The target is a bacterial WYL domain-containing protein.

Target sequence: MNLDEKKAVRILYTNYRGETALRVVYPERIVFDSTDWHPEQQWLLEAFDQDRGAVRLFAMKDIKAWVEME

Starting antibody Fv, with heavy and light chains each numbered sequentially: VH: QVQLVQSGAEVKKPGASVKVSCKASGYNFRRKPINWVRQAPGQGLEWMGWIIFVVQLTNYAQKVQGRVTMTADTSTSTAYMDLRSLRSDDTAVYYCARLKVDDDDGSPIGMDVWGQGTTVTVSS VL: DIVMTQTPLSLSVTPGQPASISCKSSQSLLASDGKYRLYWYLQKPGQPPQLLIYEGSNRFSGVPDRFSGSGSGTDFTLKISRVEAEDVGIYYCMQLLNARATFGQGTKVEIK

The two are predicted to dock like this:
């Protein structure tokens, strides 16, 4: 699927270092998995992070808010 | 070691299509883009777009939108770039390149590994 | 798309002398994380490009310290403090804002 065909959302996300910021992401799916920074398995949002230019895994517990864009 | 290995040179006529392959090895690139960049003879670098394997997500440069299709086969770790309705000004060396990201914060470090290039010649 | 303009397009340098290449973007390259999405590449004759500088000023692994990047906003500079024969090639700046790339026209560096 082309990125132009997908809808972005904004998430208020607290990262590993405790920094909280709005991220523009394109959600794909929720997976139960681990990451390099979270060795224990947990629910993760797999989403394209536009500012970083890659698909990333966001810990669901650290998403503080979710806002649809227009 | 990280490698991108591309398919061999192609000679095509105007109006035909070409499909270039790029096999990746030596790292996990499921969630990171493979970029396609071309260079016409004696000219600069031109970005064409990227694909992310795990979700078959694509983003194309405006100038090739509608003529290009990028796909990937996750089981063979191979990306493909299909360019249709070829014109003589599509004659170029076509590169694939991975985007390296910072392991800590995910910041894009840049295109650090490139394929060897695939020469595509479009002539009558 | 963001336009990247390099000057000069060609540069002839005596070995051991400095070189400086300018890159200007049509809009700010500052991303939301406070980092610039500005990169420098060298393409040596007959080779694919190789990464030199990322985020405006960080040297990529293995790049000699005679290469340095600086700048902010829309104006960026690559400097080679003492040009060596192995530095011959075409230098490109690239922006990568919003996951879309554009390259400058390239600057050819030659030894005279």
């Amino acid at each position: 699927m082309n990125l132009d065909e997908k809808k972005a959302v904004r998430i208020l996300y607290t990262n590993y270092r405790g920094e909280t910021a709005l991220r523009v992401v394109y959600p794909e799916r929720i997976v139960f998995d681990s990451t390099d920074w979270h060795p224990e398995q947990q629910w993760l949002l797999e989403a394209f992070d536009q500012d970083r230019g890659a698909v990333r895994l966001f810990a669901m517990k650290d998403i503080k808010a979710w806002v649809e864009m227009e | 070691q990280v490698q991108l290995v591309q398919s061999g040179a192609e000679v095509k006529k105007p109006g035909a299509s070409v499909k270039v392959s790029c096999k990746a090895s030596g790292y996990n690139f499921r969630r990171k883009p493979i970029n396609w960049v071309r260079q016409a003879p004696g000219q600069g670098l031109e970005w064409m777009g990227w694909i992310i394997f795990v979700v078959q997500l694509t983003n194309y440069a405006q100038k090739v939108q509608g003529r290009v299709t990028m796909t990937a086969d996750t089981s063979t770790s191979t990306a493909y770039m299909d360019l249709r309705s070829l014109r003589s000004d599509d004659t170029a060396v076509y590169y694939c390149a991975r985007l390296k990201v910072d392991d800590d914060d995910g910041s894009p470090i840049g295109m650090d590994v490139w394929g060897q290039g695939t020469t595509v010649t479009v002539s009558s | 798309d963001i336009v990247m303009t390099q000057t000069p397009l060609s540069l002839s340098v005596t070995p051991g002398q400095p070189a400086s290449i300018s890159c200007k973007s049509s809009q700010s390259l500052l991303a939301s994380d406070g980092k610039y999405r500005l990169y420098w590449y060298l393409q040596k004759p007959g080779q694919p490009p190789q990464l030199l500088i990322y985020e405006g000023s960080n040297r990529f692994s293995g790049v000699p310290d005679r290469f340095s990047g600086s700048g902010s906003g829309t104006d960026f500079t690559l400097k080679i403090s003492r040009v060596e024969a192995e530095d011959v090639g075409i230098y490109y700046c690239m922006q990568l804002l919003n996951a879309r790339a554009t390259f400058g026209q390239g600057t050819k560096v030659e030894i005279k």

All structures and effects on binding are computed estimates, and none has been tested experimentally.

## Round 1: CDR-H1 and CDR-H3

Heavy R30Y/G106Y replaces an arginine near the like-charged target R29 and a glycine grazing target R52. The variant complex is predicted to be about as tight as the starting one, which remains the working design. Heavy Y30 removes the charge conflict and heavy Y106 packs against target R52 and R56, but light A99 loses target F48, perhaps offsetting those gains.

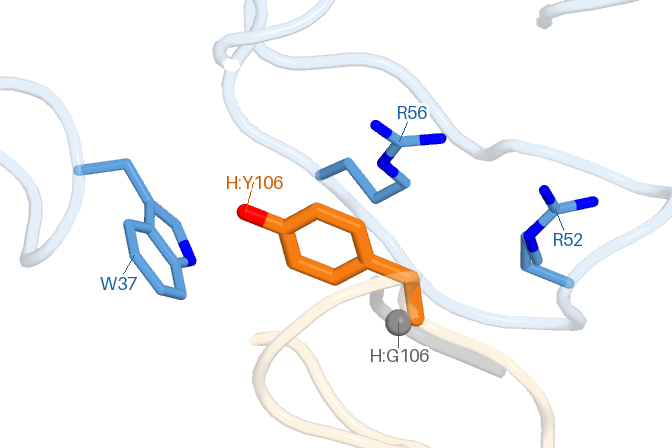
Heavy G106Y near target W37, R52 and R56, with the old side chain gray, the new one orange and target residues blue. Each close-up shows one of several predicted models, with close polar atoms joined by dashes; only those that persist from model to model count as bonds in the text.

## Round 2: CDR-H2

Heavy V54Y/V55F enlarges two valines: the first brushes target R29, E46 and V55, and the second rests on target E28. This variant should bind less tightly than the working design and is set aside. No reliable pose emerges, so crowding by the adjacent rings is only a guess.

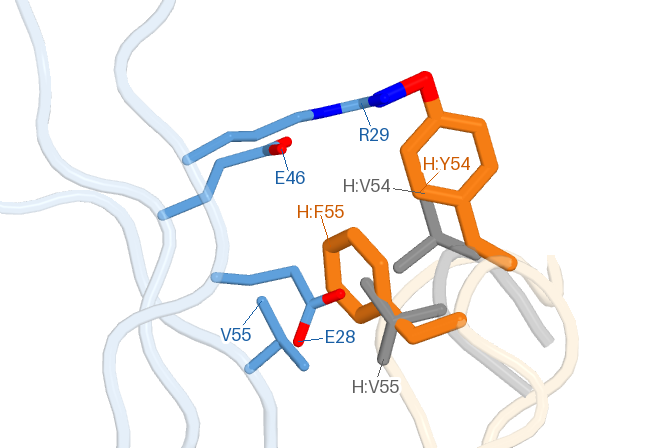
Heavy V54Y/V55F with target E28, R29, E46 and V55.

## Round 3: CDR-H3

Heavy V101S/G106D changes residues that lightly touch target A54 and R52, respectively. Predicted binding improves, and this becomes the working design. Heavy S101 still only grazes the target, while heavy D106 packs against target R52 and R56 and forms a salt bridge with R56. An acid plausibly suits this basic patch, though neither substitution is tested alone.

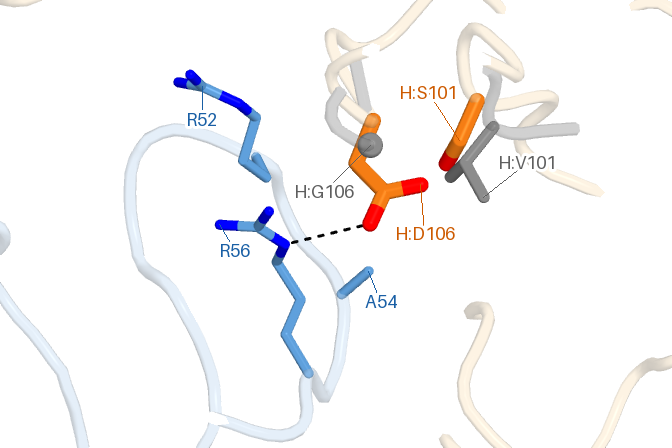
Heavy V101S/G106D with target R52, A54 and R56.

## Round 4: CDR-H2 and CDR-H3

Heavy V55Y/D106N alters the valine on target E28 and the aspartate paired with target R56. Modeled binding rises, and both substitutions are carried forward. Heavy Y55 spans target E28, E46 and V55, while heavy D103 and D104 gain backbone hydrogen bonds to target W37 and R17. Broader packing and a resettled loop may outweigh the salt bridge lost at heavy 106.

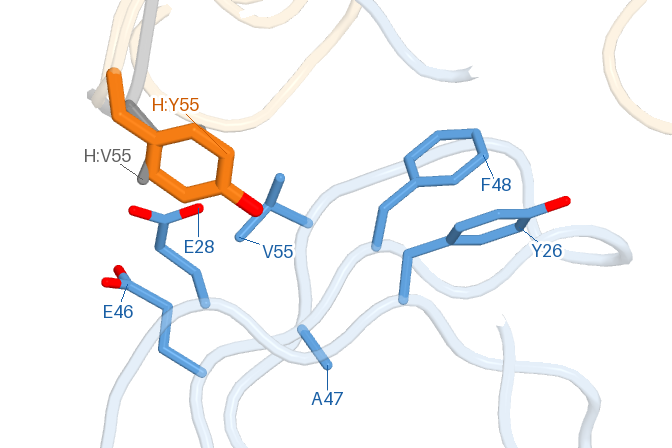
Heavy V55Y with target E28, E46, F48 and V55.

## Round 5: CDR-H1 and CDR-L1

Heavy R31V is combined with light D33K. The arginine pairs with target E46, packs on target V55 and L57, and bonds to the V55 backbone; the aspartate pairs with target R52. The complex is predicted to be much weaker, so the working design stands. Neither new side chain can preserve its predecessor's salt bridge, but without a dependable pose the cause remains open.

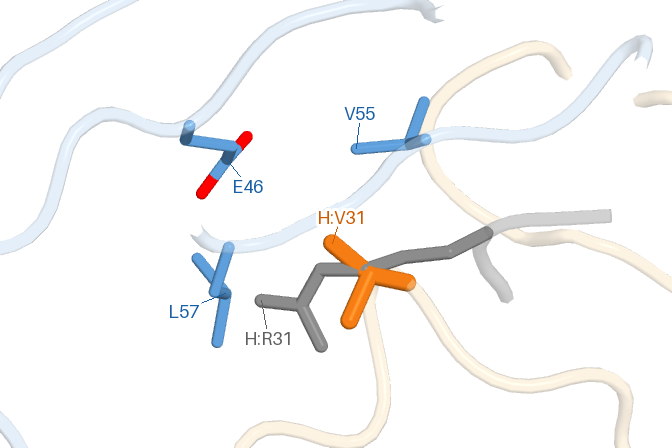
Heavy R31V with target E46, V55 and L57.

## Round 6: CDR-H3

Heavy S101L/D104S replaces a serine grazing target R52 and A54, and an aspartate that packs on target W37 and makes a backbone hydrogen bond to target R17. The variant should bind far less tightly and is dropped. Heavy L101 packs on target A54, but heavy S104 barely reaches the target, and heavy D103 and D105 lose hydrogen bonds. The loop probably sits less well.

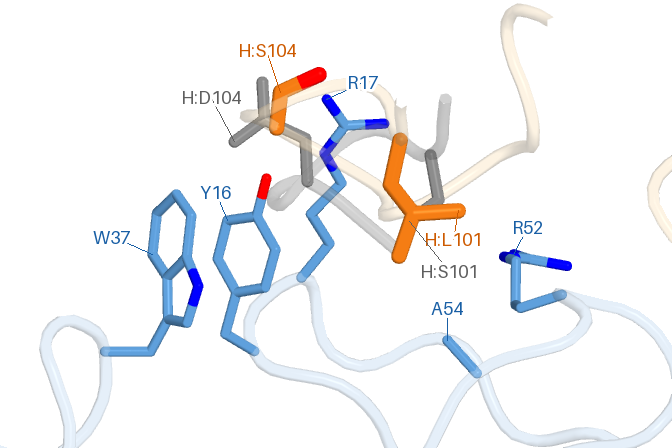
Heavy S101L/D104S with target R17, W37, R52 and A54.

## Round 7: CDR-H1 and CDR-H2

Heavy P33N/Y55R changes the proline against target G53 and the tyrosine across target E28, E46 and V55. Predicted binding deteriorates sharply, and neither substitution is kept. Heavy N33 bonds to the target G53 backbone, but heavy R55 gives up target E46 and V55 and approaches target R29. Lost packing and charge repulsion are likely contributors.

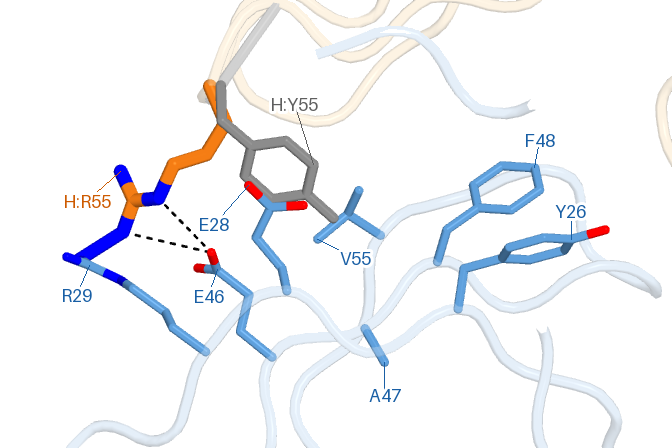
Heavy Y55R with target E28, R29, E46 and V55.

## Round 8: CDR-H1 and CDR-H2

Heavy R31L/V54M replaces the arginine paired with target E46 and a valine packed on target V55. Modeled binding drops steeply, leaving the working design unchanged. Heavy L31 retains only its packing on target V55, and heavy M54 makes just glancing contacts. Leucine can supply some of arginine's nonpolar surface, but the missing charge probably matters here.

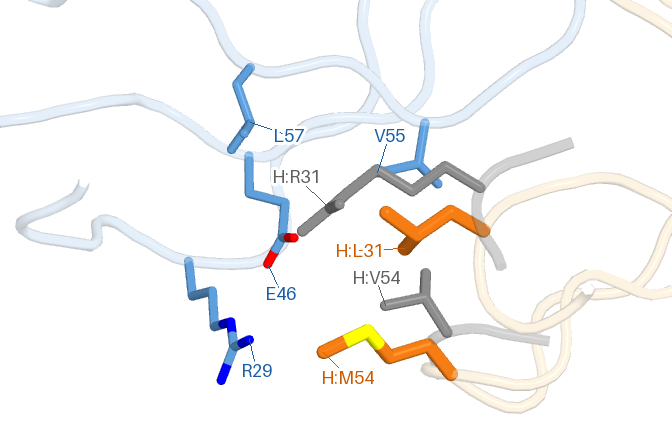
Heavy R31L/V54M with target R29, E46, V55 and L57.

## Round 9: CDR-H2 and CDR-H3

Heavy L57M/P108D alters a leucine nestled against target L3, K6 and F48, and a proline resting on target R52. The complex is expected to be far less tight, and the pair is discarded. The pose is too uncertain to explain why, although both substitutions introduce more flexible residues at packing sites.

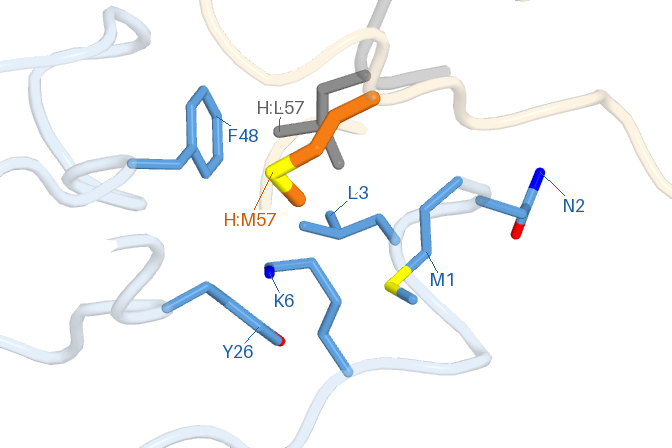
Heavy L57M, overlaid on the earlier pose, with target L3, K6 and F48.

## Round 10: CDR-H2 and CDR-H3

Heavy Y55V/N106Y restores valine where tyrosine covers target E28, E46 and V55, and replaces an asparagine skimming target R17 and R52. This variant should bind much less tightly and is not adopted. Heavy V55 reaches only target E28. Heavy Y106 packs on target R52 and R56, but heavy D105 loses target N15 and R23. Because tyrosine at 106 accompanied little change in round 1, losing heavy Y55 is the likelier cause.

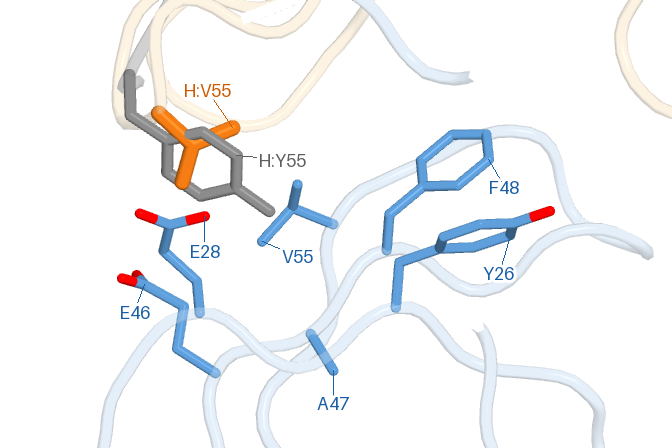
Heavy Y55V with target E28, E46, F48 and V55.

## Round 11: CDR-H3 and CDR-L1

Heavy D103I with light D33E changes two aspartates, the first making a backbone hydrogen bond to target W37, the second pairing with target R52. Predicted binding deteriorates, so the working design stays. Heavy I103 loses the hydrogen bond, while light E33 keeps the salt bridge but nears the like-charged target E19. Either change could be costly.

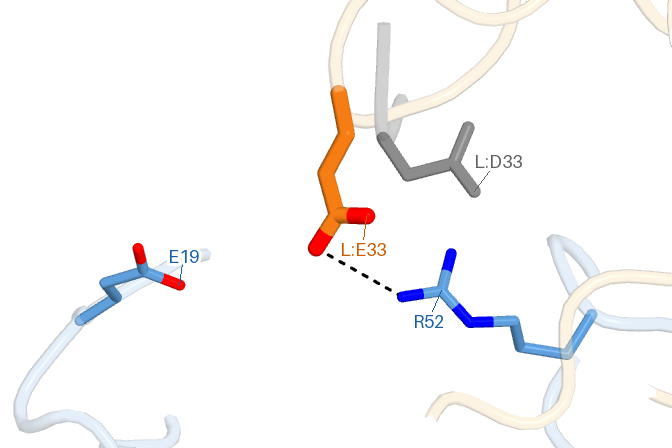
Light D33E with target E19 and R52, the old binder overlaid on the new pose.

## Round 12: CDR-H3 and CDR-L1

Heavy D103E with light D33E lengthens the same two acids, which contact target W37 and R52. Modeled binding falls, and both are set aside. Heavy E103 makes no lasting contact; light E33 holds target R52 but approaches target D51. Preserving charge apparently does not suffice, perhaps because the extra carbon misplaces it.

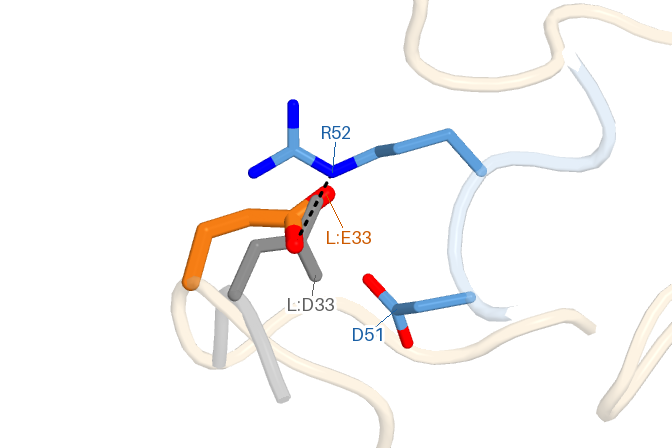
Light D33E with target D51 and R52, the old binder overlaid on the new pose.

## Round 13: CDR-H3

Heavy D103E/D104T replaces the aspartates that contact target W37 and, for the second, target R17. The complex is predicted to be much less tight and is not retained. Both new residues merely brush the target, and heavy D105 loses target N15 and R23. This suggests that the consecutive aspartates help position one another.

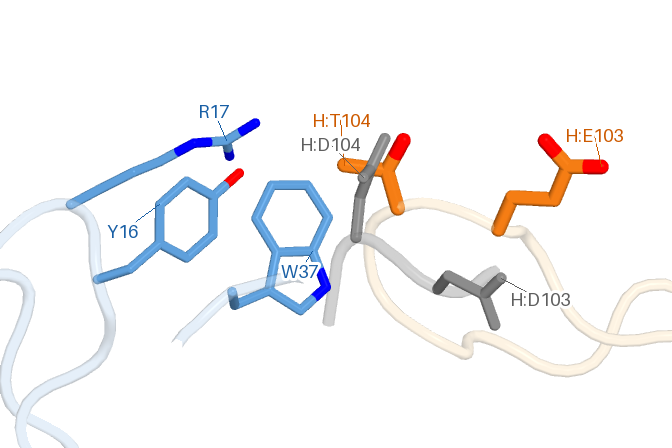
Heavy D103E/D104T with target Y16, R17 and W37.

## Round 14: CDR-H2 and CDR-H3

Heavy T58L/D105T changes a threonine hydrogen-bonded to target M1, N2 and L3, and an aspartate that bonds to target N15 and pairs with target R23, R52 and R56. The variant should bind far less tightly and is dropped. Heavy L58 keeps the backbone bonds but loses target N2; heavy T105 keeps only a backbone bond to target R52. Removing the acid from this arginine cluster probably accounts for much of the loss.

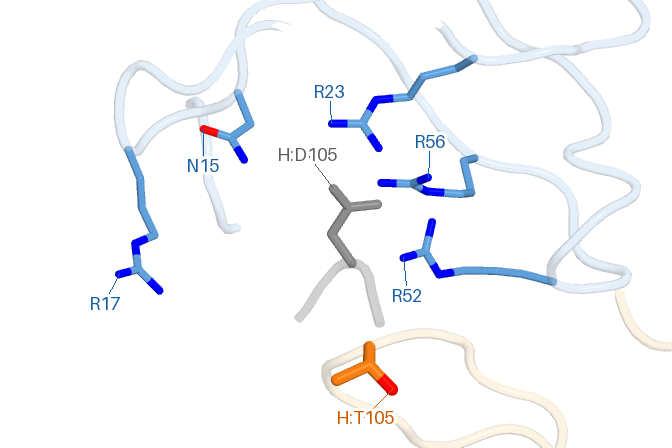
Heavy D105T with target N15, R23, R52 and R56.

## Round 15: CDR-H3 and CDR-L1

Heavy G110Y with light D33K replaces a glycine lacking steady target contact and the aspartate paired with target R52. Predicted binding improves, giving a new working design. Light K33 forms a salt bridge with target E19. Heavy Y110 makes no steady contact but may reshape its loop, since heavy S101 and D102 now bond to target R52 as heavy D105 releases it. Credit cannot be divided, but the lysine's fit here points to heavy R31V as the liability in round 5.

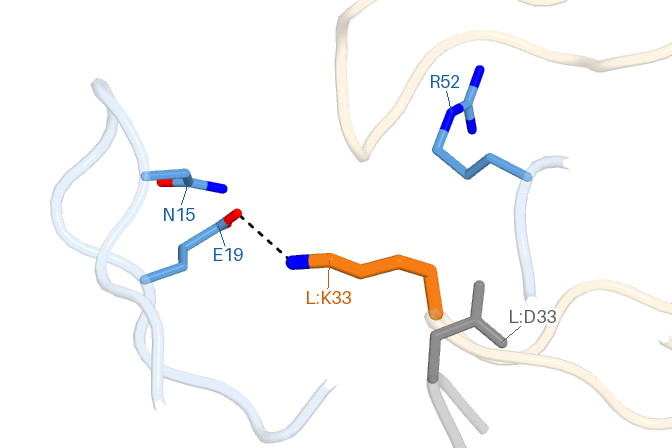
Light D33K with target N15, E19 and R52.

## Round 16: CDR-H1 and CDR-H3

Heavy K32N/S107D changes a lysine with no stable target contact and a serine hydrogen-bonded to target R52 through both backbone and side chain. Modeled binding holds roughly steady, and the working design is retained. Heavy N32 grazes target A54, and heavy D107 keeps only the backbone bond. A new salt bridge from heavy D104 to target R17 may balance the losses.

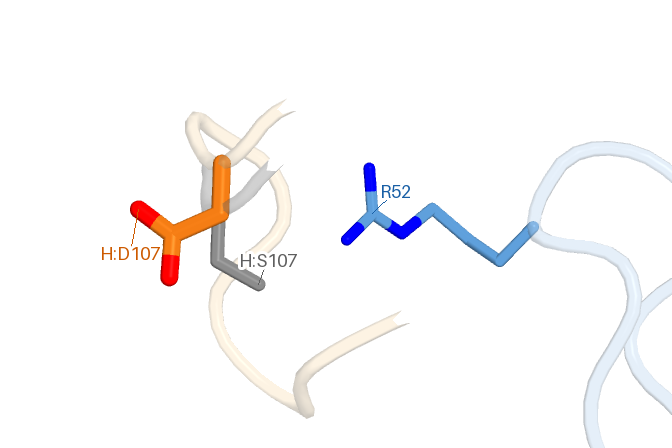
Heavy S107D with target R52.

## Round 17: CDR-H3

Heavy N106D/S107D replaces the asparagine skimming target R17, E19 and R52, and the serine bonded to R52. The complex is predicted to be about as tight as before, so neither is carried forward. Heavy D106 pairs with target R17 but sits near target E19, heavy D107 keeps just the backbone bond, and heavy D103 loses its salt bridge to target R56. The extra charges seem to exchange interactions without net benefit.

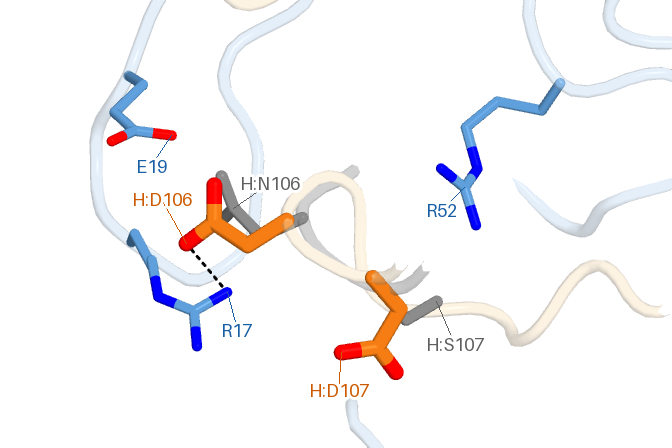
Heavy N106D/S107D with target R17, E19 and R52.

## What the predictions favor

The best design comes from round 15 and carries heavy V55Y/V101S/G106N/G110Y and light D33K. It has a confidently modeled interface and is predicted to bind far better than the starting antibody.

Final sequence: VH: QVQLVQSGAEVKKPGASVKVSCKASGYNFRRKPINWVRQAPGQGLEWMGWIIFVYQLTNYAQKVQGRVTMTADTSTSTAYMDLRSLRSDDTAVYYCARLKSDDDDNSPIYMDVWGQGTTVTVSS VL: DIVMTQTPLSLSVTPGQPASISCKSSQSLLASKGKYRLYWYLQKPGQPPQLLIYEGSNRFSGVPDRFSGSGSGTDFTLKISRVEAEDVGIYYCMQLLNARATFGQGTKVEIK

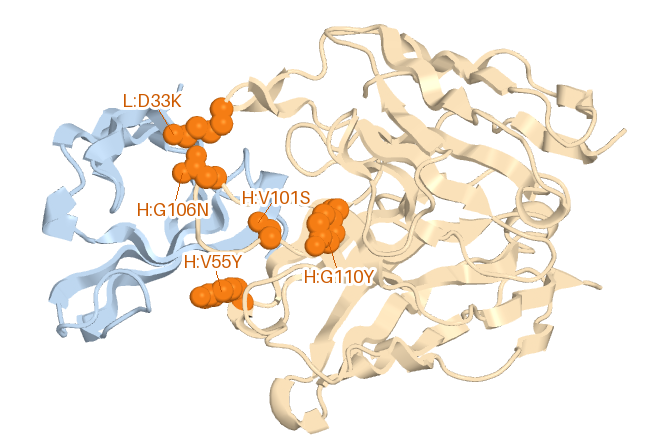
The final complex, with the target pale blue, the binder pale orange and side chains differing from the start as orange spheres.

On the target's strands, the predictions favor a long, positive side chain at heavy 31 to pair with target E46, and tyrosine at heavy 55 to cover target E28, E46 and V55 while hydrogen-bonding to E46. Nearby, nonpolar heavy W50, I52 and L57 pack around target F48, and heavy Q56 and T58 bond to the target's N-terminal backbone.

Around target W37, R23, R52 and R56, they favor short acids at heavy 103 to 105, with a small polar residue at heavy 101. Lysine at light 33 suits target E19, while light S32 and R37 hold target D51.

They disfavor nonpolar replacements for heavy R31, arginine or a return to valine at heavy 55, and lengthening or neutralizing the central aspartates. Further acids at heavy 106 and 107 bring no predicted gain to the final design. Because substitutions always come in pairs, each single-position preference remains an inference.